# Side-chain changes in a minibinder against Nocardia peptide deformylase

The target was peptide deformylase from Nocardia.

Target sequence: MSEPIGGIARIGHPILRRLSASVGADGLEKFDLDELSRCLSAVLHRYRADGTAAPLVGTAVRVIAVDPANMCQVRRLSGVESGVLVHYDPELTPLAAETVLDYEACLCIPGVVGAVARPSSIHYRATTGDGEQVDWELHGRAARVVAHQVDHLDGVLFLDRAEPRSLCTPRALRTLYLKNIETARAALEF

Starting binder sequence: SEEEKALRKEADELADELRELLKEKGLSSEVIEDIEDYLDNAKTNEDVEEYFTMVETLLIKVLLD

Computed backbone of the complex, before any changes:
């Protein structure tokens, strides 16, 4: 099987369906986390992506990376200048039952976008590369981006959760989305 | 090749759409310059598809922002 384009695993690659292994205390010695972190950071910078997860670069371990610029709530909480955040063994729970339906895309599924309902706010915990614990409340886009990446660690793709009638190409999304998702909902009846 | 030319044309059209969208949102087109340099140095169909992915990802990000 040839390598994915750009080194990114694409839909159909079995690794995207695997349950990723916990980093835990043993994982610090078992996995080359420094190299993995560099790979994930490179993906975010190359594609200007909001986030990614280790399975996309061929490693089934519970590691995600996010760009703080797309996580405005995280930036305010941390007060830290931009730079890729790489987190280990992330966990999240909804803060409330309320969800928001909005479009998502993924590097592993080129040419398709779909509307996914996600919790509007989450409680988020993870471990940093330095061994520090993070314990955050995330809202809006940041919550959505993080939830999307955590799904990858469980072998879940956004297509598994998306409204089937919402699926469209990125070009079509431009004409359908306009101001917000409501135009697309009316046009595509979802 | 004819396939490469077609893919480059689609990629250029998508980049033009991105420029228009950035202008509509009052955002700088500076980010596109780095991406355009990648296309100028592309040597294979895989390189052109990579460029397409880069532009597409950014277009979606700006659309949903």
């Amino acid at each position: 099987m040839s390598e994915p384009i750009g080194g990114i695993a694409r839909i159909g690659h079995p690794i995207l369906r695997r349950l990723s292994a916990s980093v835990g205390a043993d994982g610090l010695e078992k996995f080359d986390l420094d190299e993995l972190s560099r790979c994930l950071s490179a993906v975010l910078h190359r594609y200007r992506a909001d986030g990614t997860a280790a399975p996309l670069v061929g490693t089934a371990v519970r590691v995600i990376a996010v760009d703080p610029a797309n996580m405005c709530q995280v930036r305010r909480l941390s007060g830290v200048e931009s730079g890729v955040l790489v987190h280990y063994d992330p966990e999240l729970t909804p803060l409330a039952a309320e969800t928001v339906l909005d479009y998502e895309a993924c590097l592993c599924i080129p040419g398709v976008v779909g509307a996914v309902a996600r919790p509007s706010s989450i409680h988020y915990r993870a471990t940093t590369g330095d061994g520090e614990q993070v314990d955050w409340e995330l809202h809006g886009r940041a919550a959505r981006v993080v939830a999307h990446q955590v799904d990858h660690l469980d072998g879940v793709l956004f297509l598994d959760r998306a409204e089937p009638r919402s699926l469209c190409t990125p070009r079509a999304l431009r004409t359908l989305y306009l101001k917000n998702i409501e135009t697309a909902r009316a046009a595509l009846e979802f | 090749s004819e396939e490469e030319k077609a893919l480059r044309k689609e990629a250029d059209e998508l980049a033009d759409e991105l420029r228009e969208l950035l202008k509509e949102k009052g955002l700088s087109s500076e980010v596109i310059e780095d991406i355009e340099d990648y296309l100028d140095n592309a040597k294979t169909n895989e390189d052109v598809e990579e460029y397409f992915t880069m532009v597409e990802t950014l277009l979606i990000k700006v659309l949903l922002d």

All structures and binding effects described here were computed, and they remain estimates until confirmed by experiment.

## 1. Candidate M54Q

M54Q weakened the modelled interaction relative to the starting design, which remained the baseline. Met54, in the binder's third helix, had packed against target Arg46 and Tyr47. Glutamine kept only the Tyr47 contact, and the binder shifted on the target, gaining some contacts while binder Tyr38, Glu56 and Ile60 each lost packing. Glutamine is close to methionine in size but ends in a polar amide, which probably made it a poorer partner for the tyrosine ring.

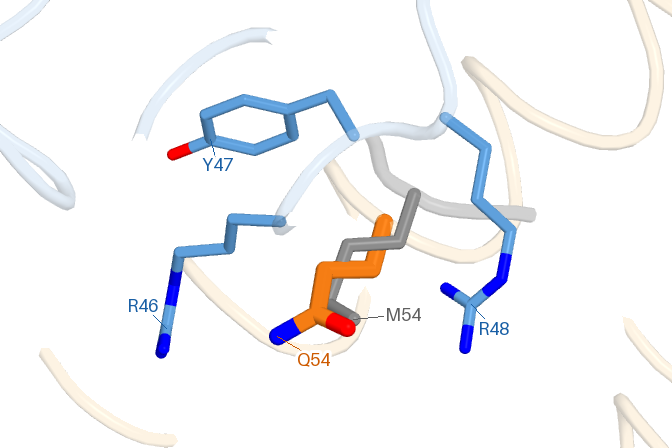
M54Q is shown with target Arg46, Tyr47 and Arg48, with the old side chain in gray, the new one in orange and the target's residues in blue. These views use one predicted model apiece and draw its polar contacts as dashes; the discussion ignores those that don't recur across predictions.

## 2. Candidate L63M

With L63M, the binder was less likely to bind, by the model, and the change was dropped. Leu63, near the end of helix 3, had rested on target Leu173 and Arg174. Methionine kept both partners and also reached target Lys179. However, binder Glu24 lost its salt bridge to target Arg174, and binder Leu64 lost contact with target Tyr177. The longer, more flexible side chain may have gained its reach at the expense of neighbouring interactions.

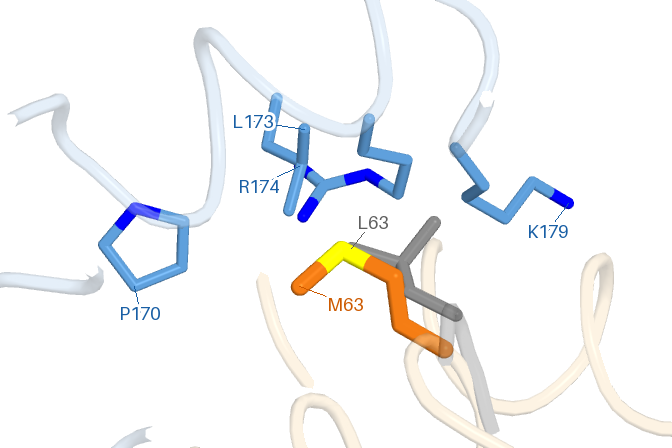
L63M is shown with target Pro170, Leu173, Arg174 and Lys179.

## 3. Candidate T53L

T53L strengthened the modelled interaction and became part of the baseline. Thr53 in helix 3 had packed only against target Tyr47, whereas leucine also reached target Leu107 and Pro110. These residues offer a largely nonpolar surface, and a larger hydrocarbon side chain probably covered it better than the short, partly polar threonine. Leucine also favors a helix more than threonine does, which may have helped.

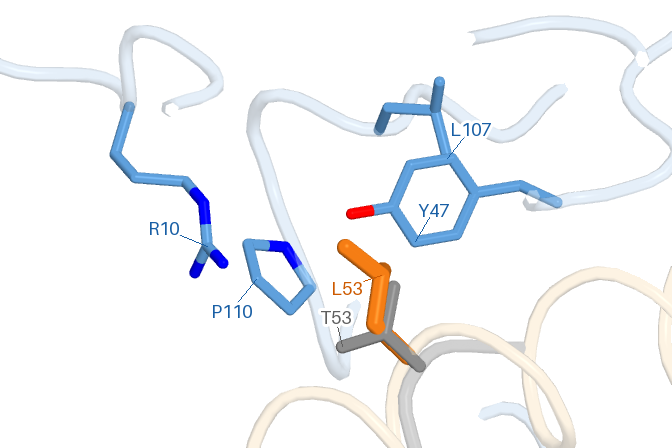
T53L is shown with target Arg10, Tyr47, Leu107 and Pro110.

## 4. Candidate I35M

The modelled interaction became much weaker with I35M, and the baseline kept T53L as its only change. Ile35 in helix 2 had made only glancing contact with target Arg48. With methionine there, the binder could not be placed reliably on the target. So marginal an original contact did not explain so large an effect.

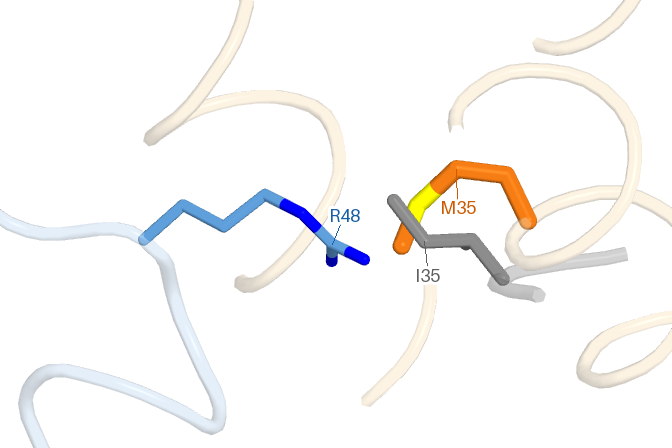
I35M is shown with target Arg48.

## 5. Candidate Y38T+L58F+L64F

Y38T+L58F+L64F made binding far less likely, by the model, and was set aside. In the baseline, Tyr38 of helix 2 had grazed target Arg46. In helix 3, Leu58 had packed against target Arg48, and Leu64 had nestled among target Tyr103, Leu173 and Tyr177. The candidate had no dependable modelled position on the target. Rigid phenyl rings may have crowded the sites occupied by the leucines, but the effects of the three changes could not be separated.

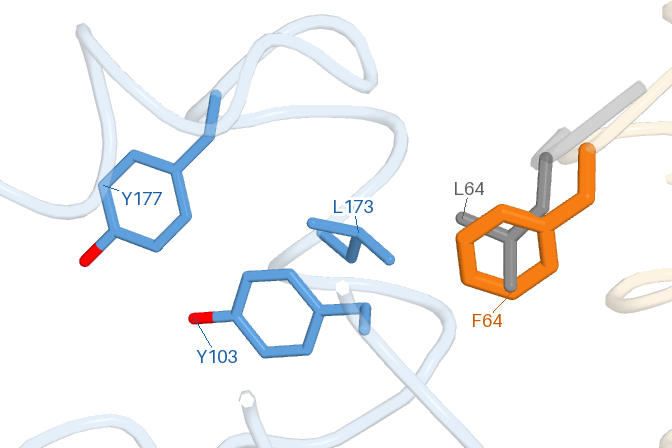
L64F is shown with target Tyr103, Leu173 and Tyr177.

## 6. Candidate L21F

L21F sharply weakened the modelled interaction, leaving the baseline as it was. Leu21 in helix 1 had only brushed target Arg174, and with phenylalanine the binder's placement became uncertain. The contacts offered little explanation. One possibility was that the larger ring disturbed how helix 1 lay against the rest of the binder.

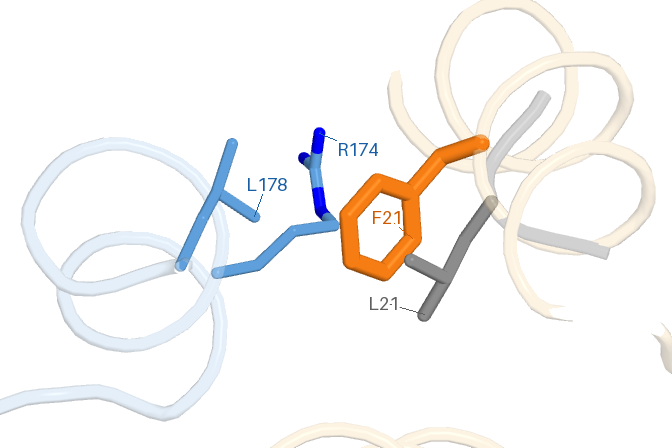
L21F is shown with target Arg174 and Leu178.

## 7. Candidate E10V

By the model, the E10V candidate was much less likely to bind, and it was discarded. Glu10 in helix 1 had lightly touched target Arg171, whereas valine made no consistent target contact. Binder Leu63 gained some packing, but binder Glu17, Glu56 and Leu64 lost theirs against target Arg171, Pro170 and Tyr177, respectively. Binder Lys25 also came close to the like-charged target Lys179.

Removing a negative charge near an arginine plausibly cost electrostatic attraction, which can act without close contact. Valine's low preference for helices may have added to the penalty.

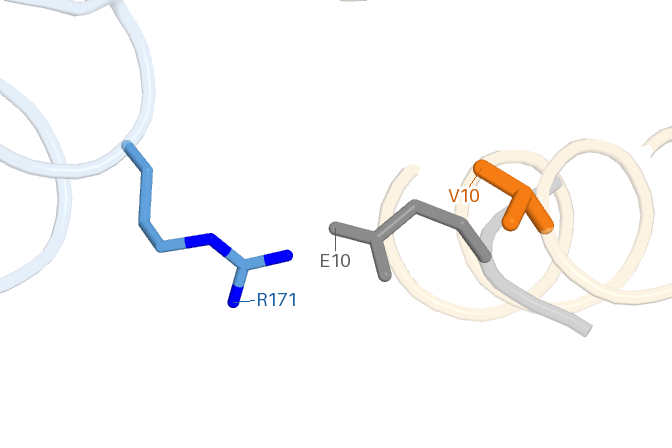
E10V is shown with target Arg171.

## 8. Candidate E17Y

A large weakening of the modelled interaction followed E17Y, so the baseline retained its glutamate. Glu17 in helix 1 had both packed against target Arg171 and formed a salt bridge with it. The tyrosine candidate yielded no trustworthy arrangement of the complex. Tyrosine can lie against an arginine but cannot balance its charge, so the result suggested that this position needed an acidic group.

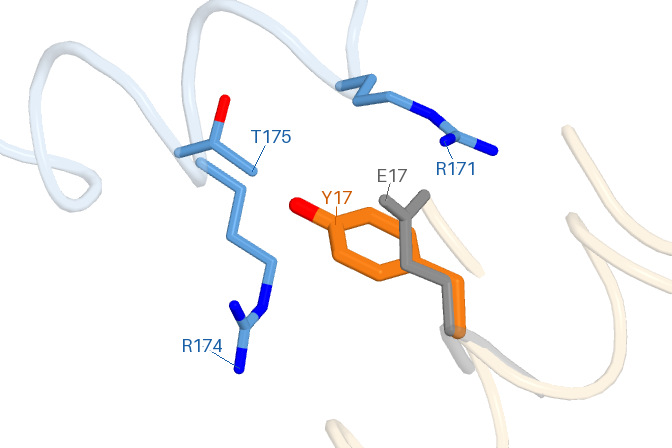
E17Y is shown with target Arg171, Arg174 and Thr175.

## 9. Candidate I35M+F52Y+L59F

I35M+F52Y+L59F strengthened the modelled interaction, and all three changes joined T53L in the baseline. In helix 3, Leu59 had packed only against target Pro170, while Phe59 extended to target Arg171 and Arg174 as well. Phe52 had made no consistent target contact, and Tyr52 now skimmed target Pro110 and Gly111. Met35, like the isoleucine before it, only grazed target Arg48. Elsewhere, binder Glu17 gained a backbone hydrogen bond with target Arg174, and binder Glu56 gained packing against target Pro110.

An aromatic ring suits a surface of proline and arginine side chains, making Phe59 a plausible contributor, although no candidate isolated it. I35M had been strongly unfavorable without the other two changes, so it was either offset by them or behaved differently in their company.

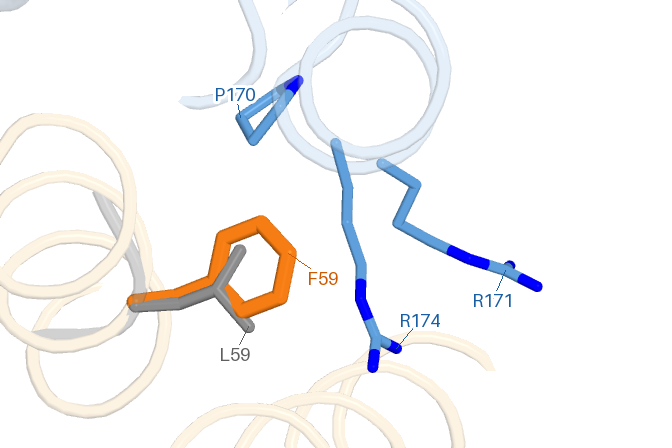
L59F is shown with target Pro170, Arg171 and Arg174.

## 10. Candidate Y38D

Y38D made the binder more likely to bind, by the model, and was carried forward. Tyr38 in helix 2 had packed against target Arg46 in the baseline. Aspartate gave up that contact and formed a salt bridge with target Arg48. Binder Val31 lost its packing against target Arg48, as did binder Phe59 against target Arg171. The added charge pairing apparently outweighed these losses, consistent with an arginine-rich surface that favored acidic partners.

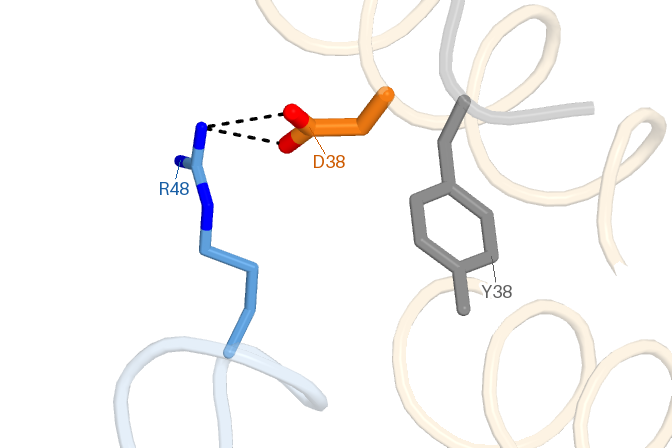
Y38D is shown with target Arg48, with the old binder laid onto the new pose.

## 11. Candidate M54Q

On the updated baseline, M54Q again weakened the modelled interaction and was not kept. This time methionine and glutamine both packed against target Tyr47 alone. Binder Val31 and Phe59 recovered their contacts with target Arg48 and Arg171, but the salt bridge from binder Asp38 to target Arg48 disappeared. Two unfavorable results in different backgrounds suggested that the site beside Tyr47 preferred methionine's nonpolar side chain to an amide.

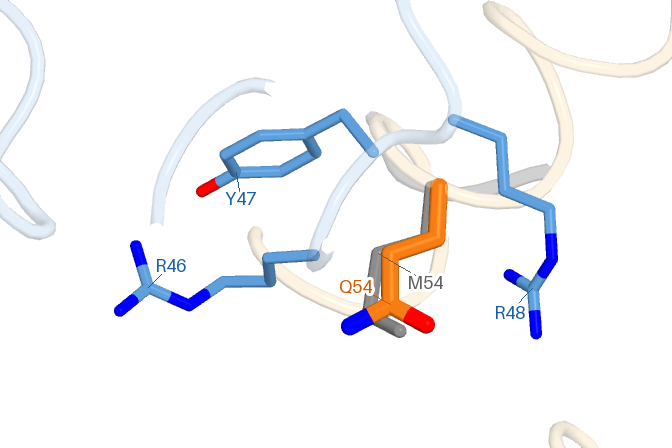
M54Q is shown with target Arg46, Tyr47 and Arg48.

## 12. Candidate M54F+F59L+L63K

The modelled interaction was far weaker with M54F+F59L+L63K, and none of these changes was adopted. All three lay in helix 3, where Met54 had packed against target Tyr47, Phe59 against target Pro170 and Arg174, and Leu63 against target Leu173 and Arg174. The candidate could not be positioned with confidence. Lys63 would have brought a positive charge close to target Arg174, Leu59 offered less surface, and Phe54 added rigid bulk. Any of these could have contributed.

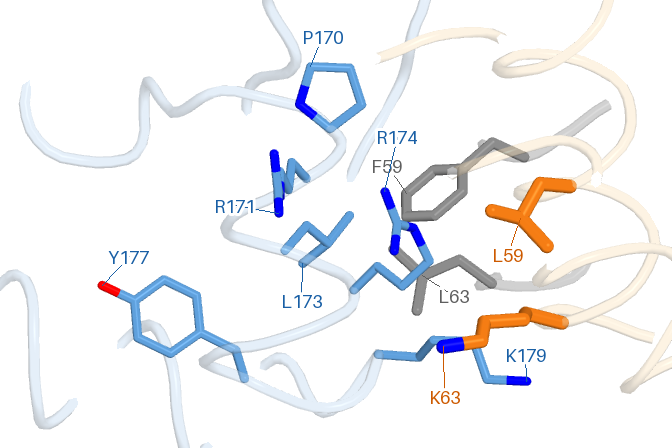
L63K and F59L are shown with target Pro170, Arg171, Leu173, Arg174, Tyr177 and Lys179.

## 13. Candidate E50D

E50D left the modelled interaction essentially unchanged, and the baseline kept glutamate. Binder Glu50 in helix 3 had formed a salt bridge with target Arg46 and a hydrogen bond with target Tyr47. Aspartate preserved both and also packed against that tyrosine. The carboxylate therefore seemed to matter more than the length of the side chain carrying it.

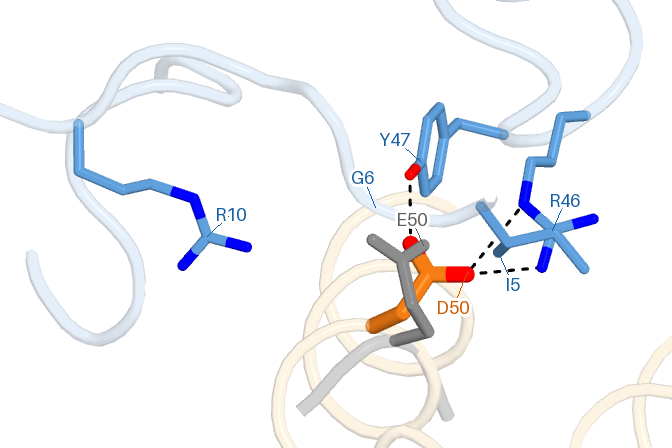
E50D is shown with target Ile5, Gly6, Arg10, Arg46 and Tyr47.

## 14. Candidate D47E

With D47E, binding became less likely, by the model, and the baseline stood. Binder position 47 lay in a loop, and neither aspartate nor glutamate made a lasting target contact there. Even so, target Arg48 lost its salt bridge to binder Asp38 and its packing with binder Leu58, while binder Val31 and Phe59 regained contacts. Any effect was presumably indirect, and the contacts did not reveal how it arose.

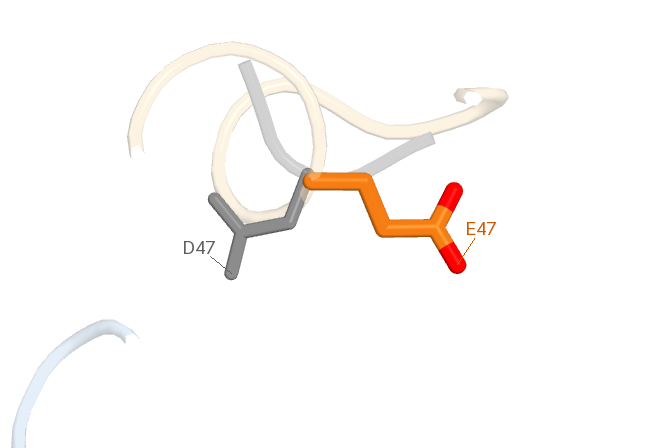
D47E is shown, with no target residue close enough to be drawn.

## 15. Candidate E4M

E4M gave a weaker modelled interaction and was also left out. Position 4, near the start of helix 1, had no persistent target contact with either side chain. Binder Asp38 and Leu58 again lost their interactions with target Arg48, although binder Val31 gained one, and binder Thr57 lost packing against target Tyr47. Reduced negative charge may have played a part, but no direct contact accounted for the result.

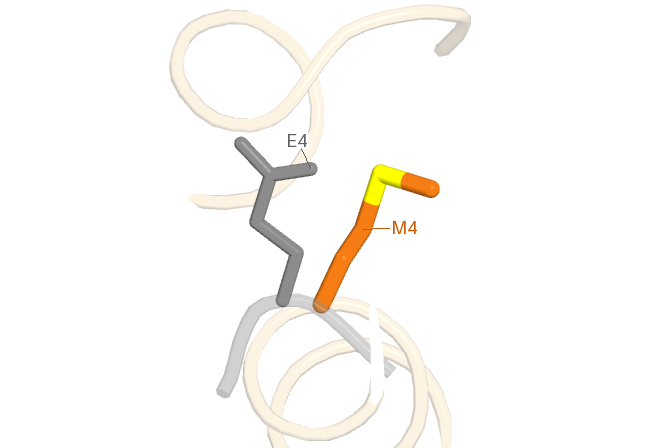
E4M is shown, with no target residue near enough to appear.

## 16. Candidate E13A+L21R+Y52H

E13A+L21R+Y52H left the binder far less likely to bind, by the model, and the baseline was retained. In helix 1, Glu13 had formed a salt bridge with target Arg171, and Leu21 had lain just within reach of target Arg174. Tyr52 in helix 3 had lightly touched target Pro110, Gly111 and Pro170. No reliable binding arrangement emerged for the candidate. Removing an acid and adding an arginine beside these target arginines probably worsened the charge match, although the individual contributions, including that of His52, were unresolved.

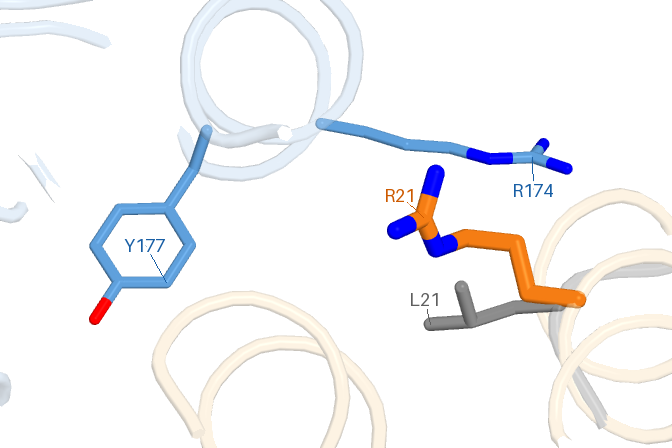
L21R is shown with target Arg174 and Tyr177, with the candidate laid onto the earlier design's pose.

## 17. Candidate M54Q+T57E+L64K

M54Q+T57E+L64K greatly weakened the modelled interaction and was not adopted. Gln54 kept the contact with target Tyr47. Thr57 had packed against target Tyr47, Ala49 and Leu107, but glutamate retained only Tyr47. Leu64 had packed against target Tyr103 and Tyr177 and made a backbone hydrogen bond with target Arg141, whereas lysine only hydrogen-bonded to the Tyr103 backbone. The binder shifted, and its Glu17 lost a salt bridge to target Arg174.

Placing charges at two packing sites on helix 3 probably compounded the penalty seen with M54Q alone, but neither charged change was tested separately.

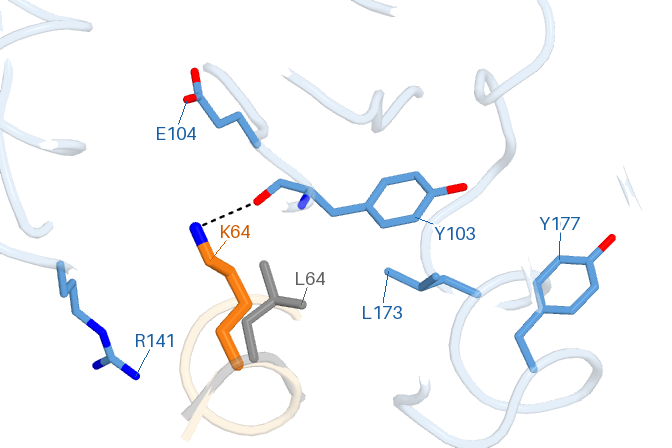
L64K is shown with target Tyr103, Glu104, Arg141, Leu173 and Tyr177.

## The final design

The best design was the baseline established by candidate 10, carrying I35M+Y38D+F52Y+T53L+L59F. Its modelled interaction was far stronger than that of the starting design, and its interface was predicted with confidence.

Final binder sequence: SEEEKALRKEADELADELRELLKEKGLSSEVIEDMEDDLDNAKTNEDVEEYYLMVETLFIKVLLD

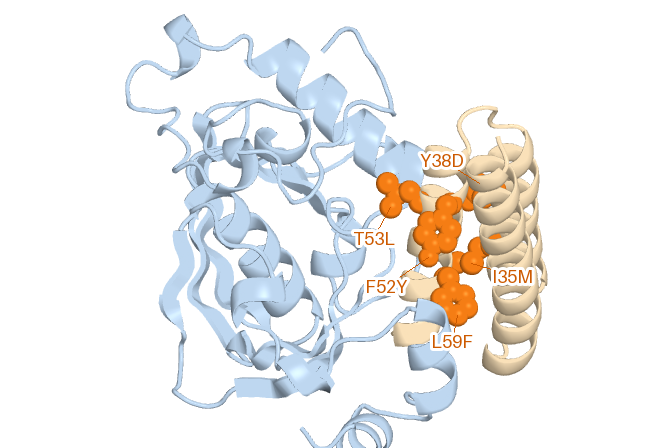
The whole final complex is shown with the target in pale blue, the binder in pale orange and the side chains that differ from the start as orange spheres.

## What the predictions favored

The predictions favored a largely nonpolar face on helix 3. Binder Leu53, Met54 and Thr57 covered target Tyr47, with Leu53 and Thr57 extending to target Leu107, and binder Leu58 lay against target Arg48. Further along, binder Phe59 and Ile60 met target Pro170, binder Leu63 met target Leu173 and Arg174, and binder Leu64 met target Tyr103 and Tyr177. Single changes supported leucine at 53 and 63 and methionine at 54, while an aromatic ring at 59 had support only in combination. Binder Glu56 and Lys61, neither of which was varied, hydrogen-bonded to the target backbone, and Lys61 also paired with target Asp50 and Asp67.

Around this face, the predictions favored acidic side chains opposite the target's arginines. Binder Glu10, Glu13, Glu17 and Glu24 engaged target Arg171 or Arg174, binder Asp34 and Asp38 engaged target Arg48, and either acid at binder position 50 served target Arg46.

The changes to avoid, by the model, were removing the acid at binder position 10 or 17, placing an amide at 54, and replacing leucine with phenylalanine at 21 or methionine at 63. Combinations that put charges on the packing positions 57, 63 or 64, or added positive charge near target Arg174, also fared poorly. Even binder positions 4 and 47 proved sensitive, so distance from the target did not make a change harmless in the predictions.